Researcher: The target is a bacterial DUF4145 domain-containing protein, possibly just one domain of it. Its sequence: MALNDEIITQIDEILGRYKTLRSRSKWSDLSDLNDTGEPTAILTLICDTVKRFAPPRSQYSESVSRLLQEYGPDGCGAITPAMGVLSALRDAYSSGYSRRFAELVHAELFSDFLEMSEYLLSEGFKDPAAVIIGSVLEEHLRQLCVKNSIDINAPSGKPKKADQLNADLAGQGVYSKLDQKSVTGWLDLRNRAAHGKHNEYTMEQVTILLTSVQNFMTRIPA

The starting design, a 63-residue minibinder with two helices: MSPRQRHRRRVLREAIEILEFDLEEVRDELRRVRDPEDRQGLEFIESHILEGIRALERLLARI

Computed backbone of the complex, before any changes:
């Protein structure tokens, strides 16, 4: 079954749990059930589920973070709007929400993606390996920006490109200008792979890219 | 299926989806490209992304 179907099933289980609790309650925020702990439990489950299935930089994740900040982790006033966020996420997956967001839901999976890149290299496929390595590097840069309170969107509202993220991180001193130069080179190799410039790099250079990105992420963790 | 095997299968599917997304971007660029040399480079990348996907699919079938 498709990954989206598994996600939708898990969301529907939570929506069903809310509907059951709602049938026992007079209020949509379940506040008349506070003594049971059930409102806090369902709010926690909703927020955890959104964080698991939506990227940290998404509108869904940001909305949940704002609700928890405004109402607190026990604030049953957040339940109704949090259910709205979860329902919107469910609808996005039902309507063909980009699988890219589902693939980027957990930073702890980056080492596993790099392991897949290593497998592709061992099979002789340098170009797809470079694509995966570059995707992981770009997301790592994005997470470094978030950690250091650097905007990941341009003033236009569109996501910053990887080169802009790199420049901003070096400009804020998250890493050195020498590191910025290295990252520029690694991103350039990936861009060449993504744009058909396959003759401009070698298998050995992609192997070095993999090792370099692994070392960089270990030295400068997000 | 063990929890470890479920995790490995999930990561493989996600890696395949990353490559499928990139493949769609390459194909979109192929519809717009006018320079014959750029077209040749994109066609080569398209073929190799497809081969990479097939390699991951073979691995997925074994686990």
């Amino acid at each position: 079954m498709a990954l989206n179907d598994e996600i939708i099933t898990q969301i529907d289980e939570i929506l069903g749990r809310y509907k059951t609790l709602r049938s026992r309650s007079k209020w949509s925020d379940l506040s008349d059930l506070n003594d049971t702990g059930e409102p806090t439990a369902i709010l926690t489950l909703i927020c955890d589920t959104v964080k698991r299935f939506a990227p940290p930089r998404s509108q869904y994740s940001e909305s949940v973070s704002r609700l928890l900040q405004e109402y607190g982790p026990d604030g049953c006033g957040a339940i109704t709007p949090a259910m709205g966020v979860l329902s919107a996420l469910r609808d996005a997956y039902s309507s063909g929400y980009s699988r890219r967001f589902a693939e980027l839901v957990h930073a702890e999976l980056f080492s596993d993606f790099l392991e897949m890149s290593e497998y592709l290299l061992s099979e002789g496929f340098k170009d797809p390996a470079a694509v995966i390595i570059g995707s992981v590097l770009e997301e790592h840069l994005r997470q470094l920006c978030v950690k250091n309170s650097i905007d990941i969107n341009a003033p236009s509202g569109k996501p910053k490109k990887a080169d802009q993220l790199n420049a901003d991180l070096a400009g804020q001193g998250v890493y050195s200008k020498l590191d910025q130069k290295s990252v520029t080179g690694w991103l350039d190799l990936r861009n060449r792979a993504a744009h058909g410039k396959h003759n401009e790099y070698t298998m050995e250079q992609v192997t070095i890219l993999l090792t370099s990105v692994q070392n960089f992420m270990t030295r400068i963790p997000a | 299926m063990s929890p470890r095997q479920r995790h490995r299968r999930r990561v493989l599917r996600e890696a395949i989806e990353i490559l499928e997304f990139d493949l769609e971007e390459v194909r979109d660029e192929l519809r717009r490209v006018r320079d014959p040399e750029d077209r040749q480079g994109l066609e080569f990348i398209e073929s190799h992304i497809l081969e990479g996907i097939r390699a991951l699919e073979r691995l997925l079938a074994r686990i």

What is the site like?

Modeller: Mostly helical. The target offers a hydrophobic stretch including Phe113, Met116, Pro128, Val131 and Ile132, and a more polar region from Arg190 to Asn199. All structures and outcomes here are computed, with no experiments behind them.

Researcher: The start, our current lead, has no reliable pose, so its contacts are unknown. Quick sanity check on I18T in helix 1 with G52E in helix 2: predicted gain, loss, or wash?

Modeller: Loss. The pose stays uncertain, so contacts cannot explain it.

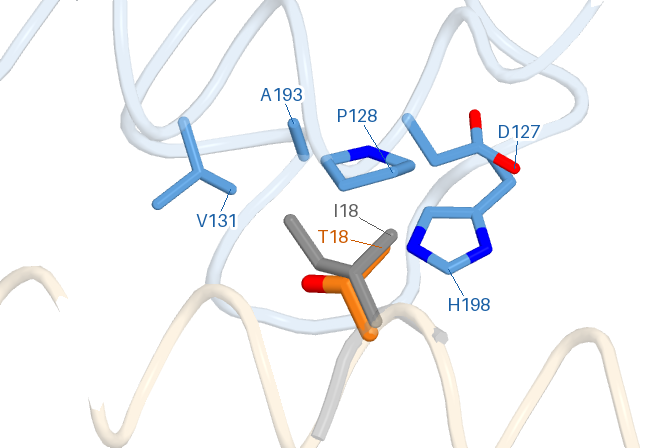
I18T overlaid near target Pro128 and Val131, with the old side chain gray, the new one orange and target residues blue. These views use one predicted model apiece and draw its polar contacts as dashes; only those that persist from model to model count as bonds in the text.

Researcher: Is E51V, in helix 2, a predicted upgrade?

Modeller: No, a downgrade. Trading charge for a small hydrophobic group still yields no trustworthy pose.

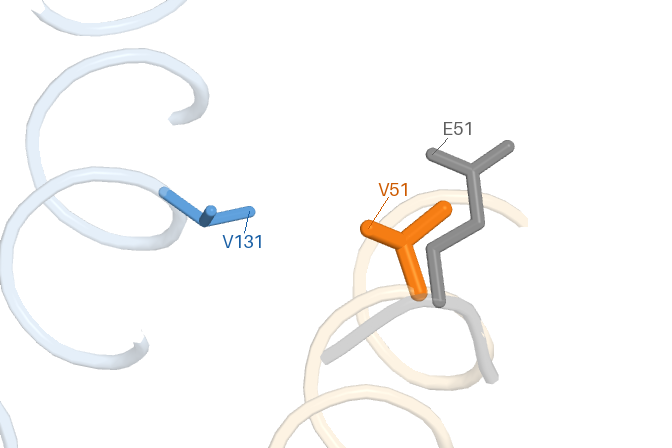
E51V overlaid near target Val131.

Researcher: Is the variant with F21Y in helix 1 and A55E in helix 2 predicted to bind less well than the current lead?

Modeller: No, about as well. Binder Glu55 rests against target Pro128 and Val131, while Tyr21 finds no steady partner. Neither is kept.

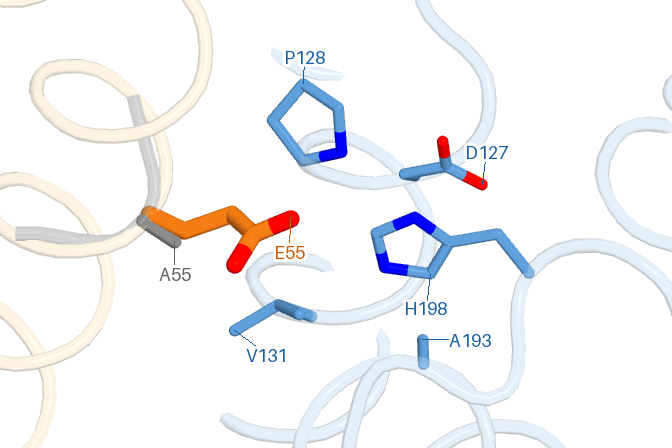
A55E overlaid near target Pro128 and Val131.

Researcher: And L59M, late in helix 2: predicted gain, loss, or wash?

Modeller: Wash. The more flexible side chain leaves the pose unresolved, and the start remains the current lead.

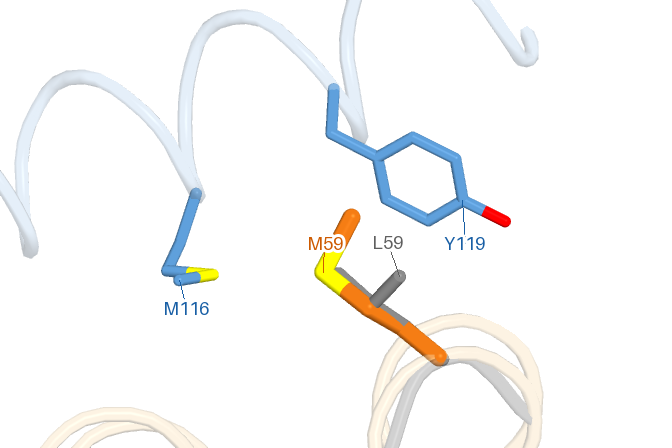
L59M overlaid near target Met116 and Tyr119.

Researcher: Is L56F, also in helix 2, an upgrade in the predictions?

Modeller: Yes, an upgrade, and it becomes the current lead. Binder Phe56 packs against target Met116, Tyr119, Leu120 and Ile132. The broad ring probably fills this hydrophobic patch better than leucine, helping settle the pose.

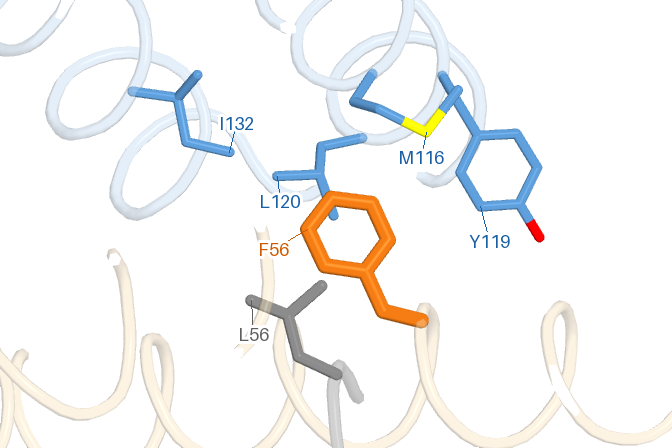
L56F with target Met116, Tyr119, Leu120 and Ile132.

Researcher: In helix 1, Leu19 touches target Pro128, Val131 and Ile132, and Phe21 touches target Ser98 and Phe101. Is L19R with F21Y expected to bind less well?

Modeller: Yes, far less well, and the pose becomes unreliable. Burying arginine's charge among hydrophobic groups is a plausible cause, though this step cannot separate the replacements.

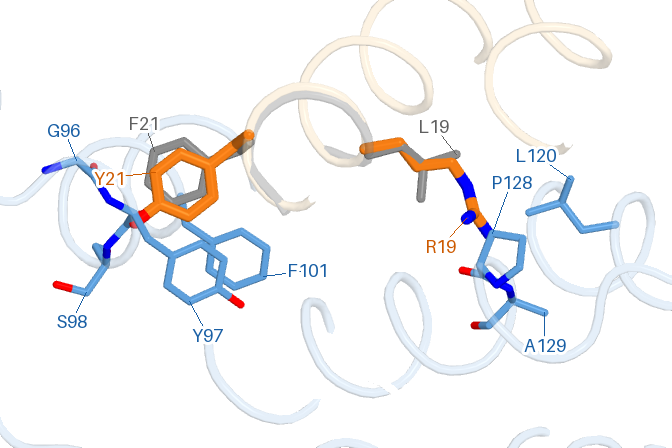
L19R and F21Y overlaid near target Ser98, Phe101 and Pro128.

Researcher: Quick check on L19I, at that same hydrophobic contact: predicted gain, loss, or wash?

Modeller: Loss, again without a dependable pose. Isoleucine branches closer to the backbone, so leucine's shape seems to matter as well as its hydrophobicity.

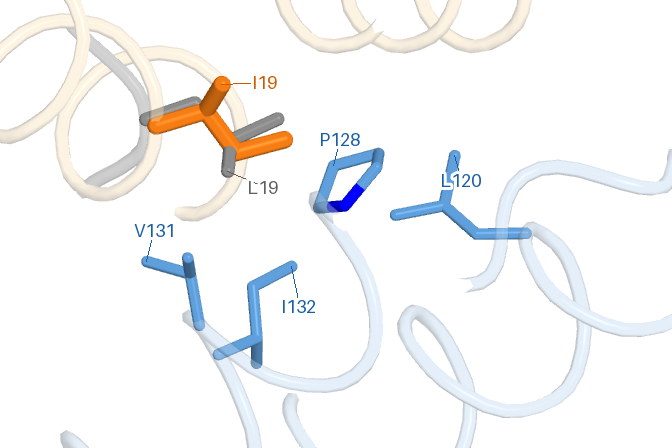
L19I with target Pro128, Val131 and Ile132.

Researcher: Is F21Y alone, on the ring touching target Ser98 and Phe101, a predicted upgrade?

Modeller: No, more of a sidegrade, and it is dropped. Binder Tyr21 only grazes target Ser98 and Arg100. That tolerance points to L19R as the trouble in the earlier pair.

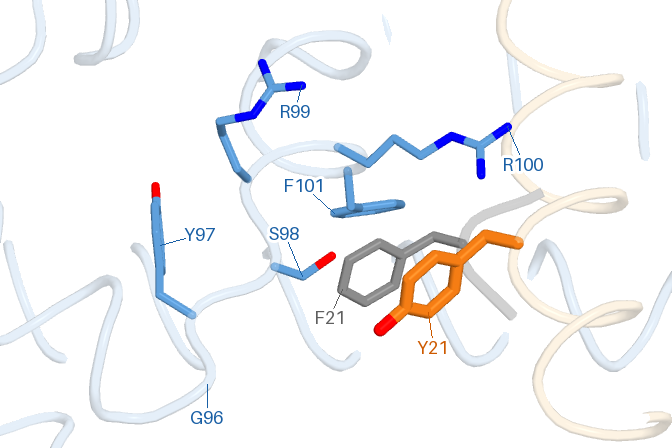
F21Y with target Ser98, Arg100 and Phe101.

Researcher: Asp28 in helix 1 brushes target Met1, and Ile45 in helix 2 touches target Asp127, Gly196 and His198. Is D28E with I45T predicted to bind less well?

Modeller: No, far better, and both enter the current lead. Binder Thr45 hydrogen-bonds to the backbone of target Gly196, while Glu28 has no lasting contact. Binder Ile49 also gains packing on target Pro128. A small polar side chain plausibly suits this polar region, but neither replacement is tested alone.

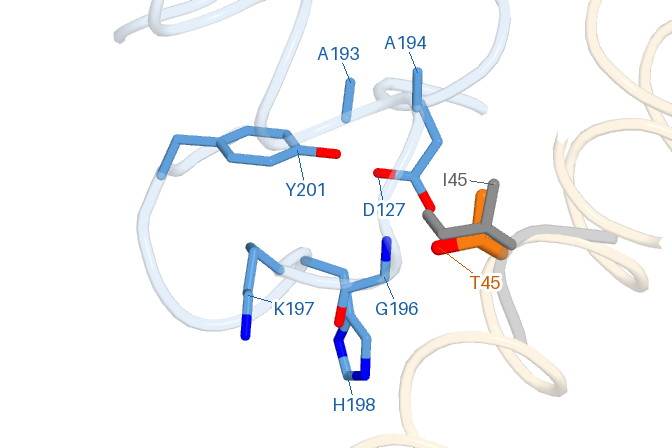
I45T with target Asp127, Gly196 and His198.

Researcher: Glu25 in helix 1 has no steady partner, and Glu51 lies against target Phe125. E25L with E51K: predicted gain, loss, or wash?

Modeller: Loss. Binder Leu25 reaches target Leu3 and Tyr93, and Lys51 still meets Phe125. But binder Arg10 loses target Glu108 and Leu109, and binder Val11 loses target Met116, suggesting that helix 1 shifts unfavorably.

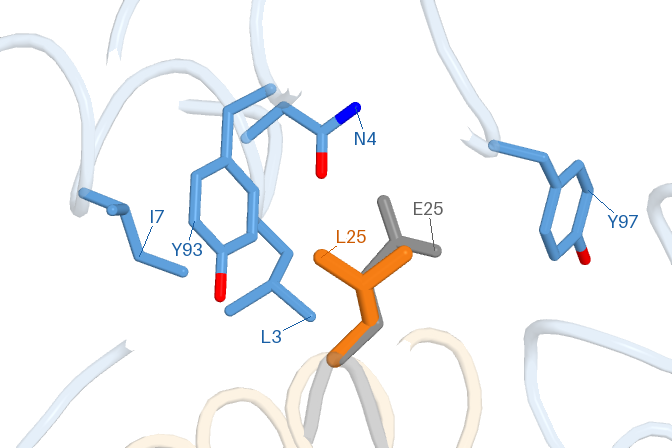
E25L overlaid near target Leu3 and Tyr93.

Researcher: Glu14 in helix 1 packs against target Phe113. Is E14T a predicted upgrade?

Modeller: No, a downgrade. Binder Thr14 keeps that contact, but Arg10 loses its salt bridge to target Glu108 and Thr45 its hydrogen bond. Binder Arg8 gains a salt bridge to target Asp112, so the contacts give no clean explanation.

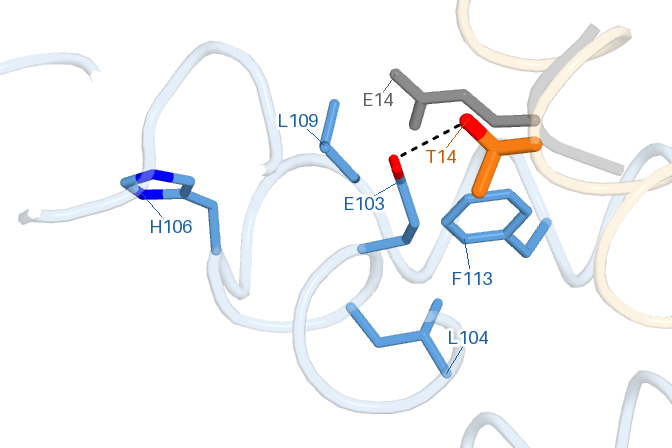
E14T with target Leu109 and Phe113.

Researcher: Ile18 contacts target Phe101, Val105, Phe113 and Ile132, and Phe44 in helix 2 contacts target His198. Is I18V with F44G expected to bind less well?

Modeller: Yes, far less well, with no reliable pose. Valine may underfill the hydrophobic cluster, while glycine removes a ring and may loosen the helix. Either could be responsible.

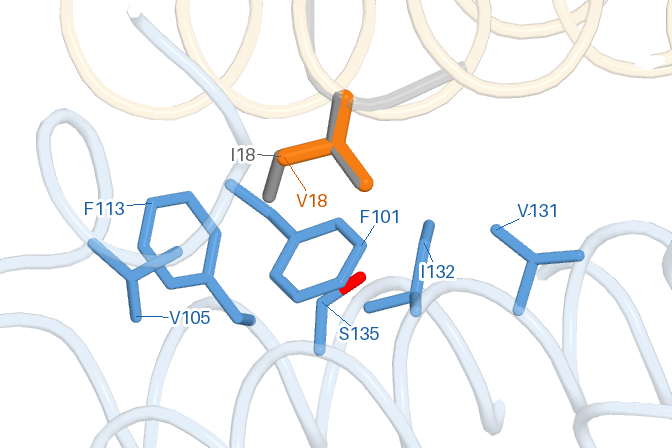
I18V overlaid near target Phe101, Val105, Phe113 and Ile132.

Researcher: Ile49 in helix 2 sits on target Pro128. Sanity check on I49Y: predicted gain, loss, or wash?

Modeller: Loss. Binder Tyr49 touches target Asp127, Pro128 and Val131 and hydrogen-bonds to the Ala193 backbone. However, binder Leu19 loses target Val131, and Thr45 loses its bond to target Gly196. The larger ring probably displaces its neighbors.

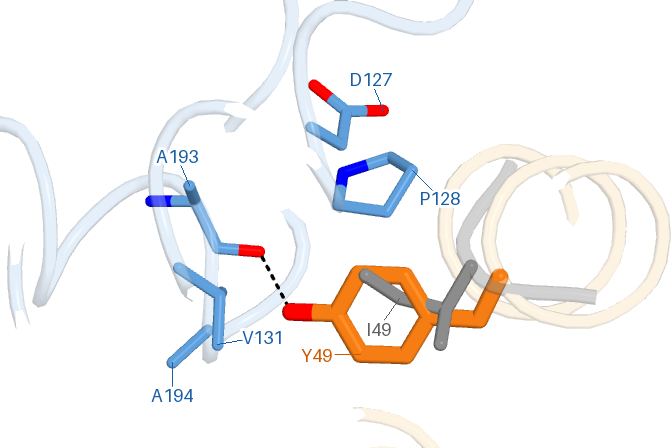
I49Y with target Asp127, Pro128, Val131 and Ala193.

Researcher: Back to Glu14 on target Phe113 and Phe44 on target His198. Is E14I with F44A a predicted upgrade?

Modeller: No, a sidegrade, and neither is kept. Binder Ile14 maintains its contact, while Ala44 scarcely reaches His198. Binder His48 now packs on His198 and hydrogen-bonds to target Asp127, perhaps compensating. The ring at 44 appears dispensable here.

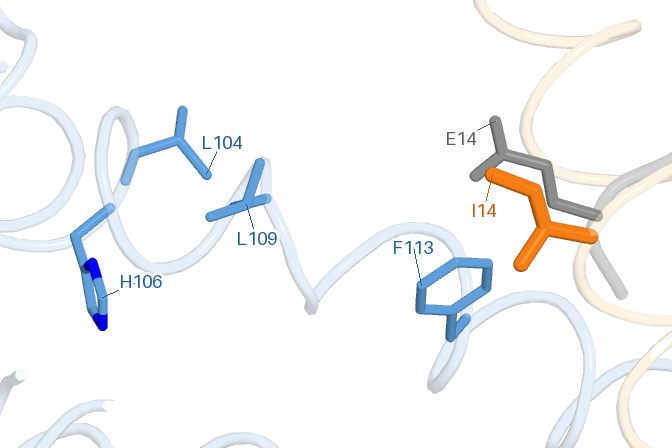
E14I with target Leu109 and Phe113.

Researcher: Ser2, in the opening loop, has no steady contact. Asp22 in helix 1 touches target Val131 and forms a salt bridge with Arg190. Is S2T with D22A predicted to bind less well?

Modeller: No, better, and this becomes the current lead. Binder Thr2 stays unengaged and Ala22 keeps Val131. The salt bridge goes, as do Arg10's bridge and Thr45's hydrogen bond. Alanine may help by favoring the helix and removing charge beside a hydrophobic residue, though its effect is not isolated.

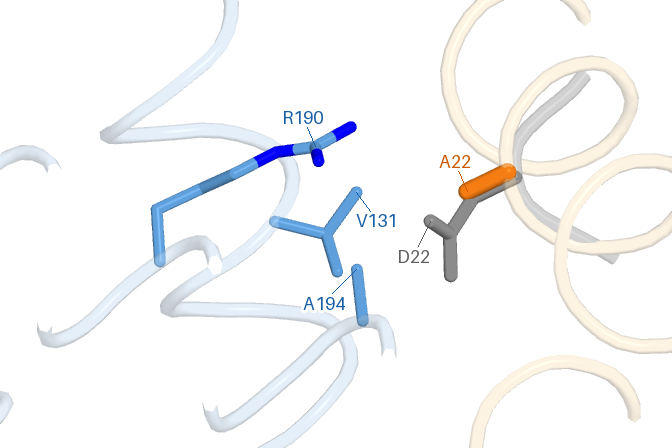
D22A with target Val131 and Arg190.

Researcher: Gly41 in helix 2 makes only glancing contact with target Gly196 and His198. G41N: predicted gain, loss, or wash?

Modeller: Gain, and it is carried forward. Binder Asn41 packs against target His198 and Asn199, hydrogen-bonding to the latter's backbone and side chain. The amide probably reaches polar partners that glycine cannot, outweighing a lost salt bridge between binder Asp38 and target Lys197.

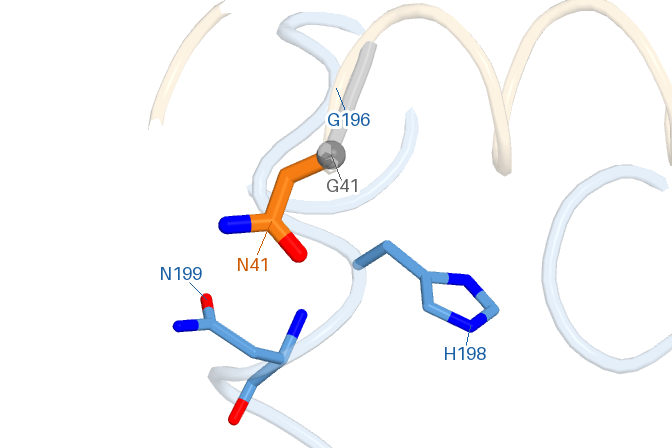
G41N overlaid near target Gly196, His198 and Asn199.

Researcher: Phe44 touches target His198. His48, a turn along, touches target Phe125 and hydrogen-bonds to Asp127. Is F44Y with H48Q a predicted upgrade?

Modeller: Yes, an upgrade, and both join the current lead. Binder Tyr44 stays on His198, and Gln48 packs against Asp127 without the hydrogen bond. Binder Glu25 gains a salt bridge to target Arg190, while Asn41 moves from target Asn199 toward Gly196. The benefit may lie in this resettling, with neither replacement individually creditable.

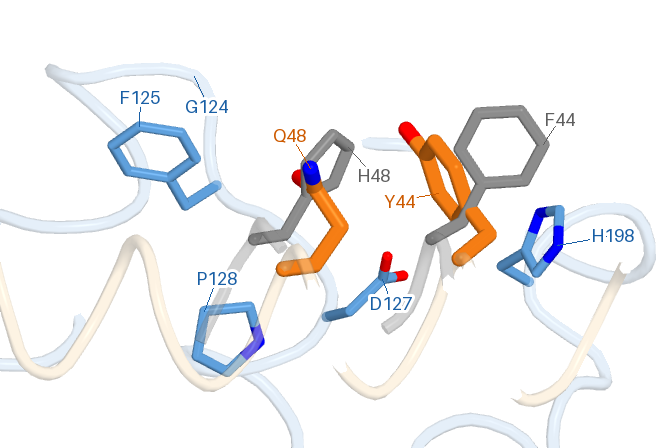
F44Y and H48Q with target Phe125, Asp127 and His198.

Researcher: Leu12 in helix 1 rests on target Met116, and Gly52 lightly touches target Leu120 and Pro128. Is L12R with G52I expected to bind less well?

Modeller: Yes, far less well, and the pose is no longer credible. Arginine puts charge at a hydrophobic contact, and isoleucine may crowd a close approach. Their effects cannot be separated.

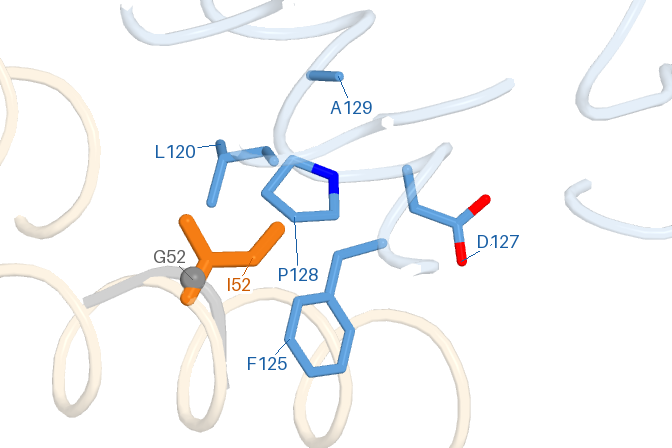
G52I overlaid near target Leu120 and Pro128.

Researcher: Which design is best overall?

Modeller: The one carrying S2T, D22A, D28E, G41N, F44Y, I45T, H48Q and L56F. It has a confident predicted interface and ranks far above the start. Its sequence: MTPRQRHRRRVLREAIEILEFALEEVREELRRVRDPEDRQNLEYTESQILEGIRAFERLLARI

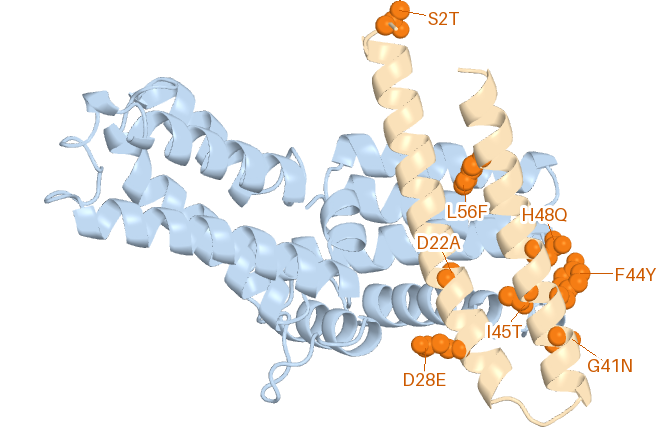
The final complex, with the target pale blue, the binder pale orange and side chains that differ from the start as orange spheres.

Researcher: So what does this target want from a binder?

Modeller: The predictions favor a closely fitted hydrophobic core: binder Phe56 against target Met116, Tyr119, Leu120 and Ile132, and binder Leu19 against target Pro128, Val131 and Ile132. Binder Leu12 and Ile18 extend that packing, though they are only ever changed in pairs.

Along target Ala194 to His198, they favor a polar amide at binder position 41. Evidence from paired replacements also supports binder Thr45, Tyr44 and Gln48, with a small Ala22 beside target Val131.

They disfavor charge or early branching at binder position 19, a bulky ring at 49, threonine at 14 and valine at 51. Less certainly, they discourage shrinking Ile18, charging position 12 or enlarging Gly52. Extra hydrogen bonds and salt bridges appear to count for less than a fit that leaves neighboring residues well packed.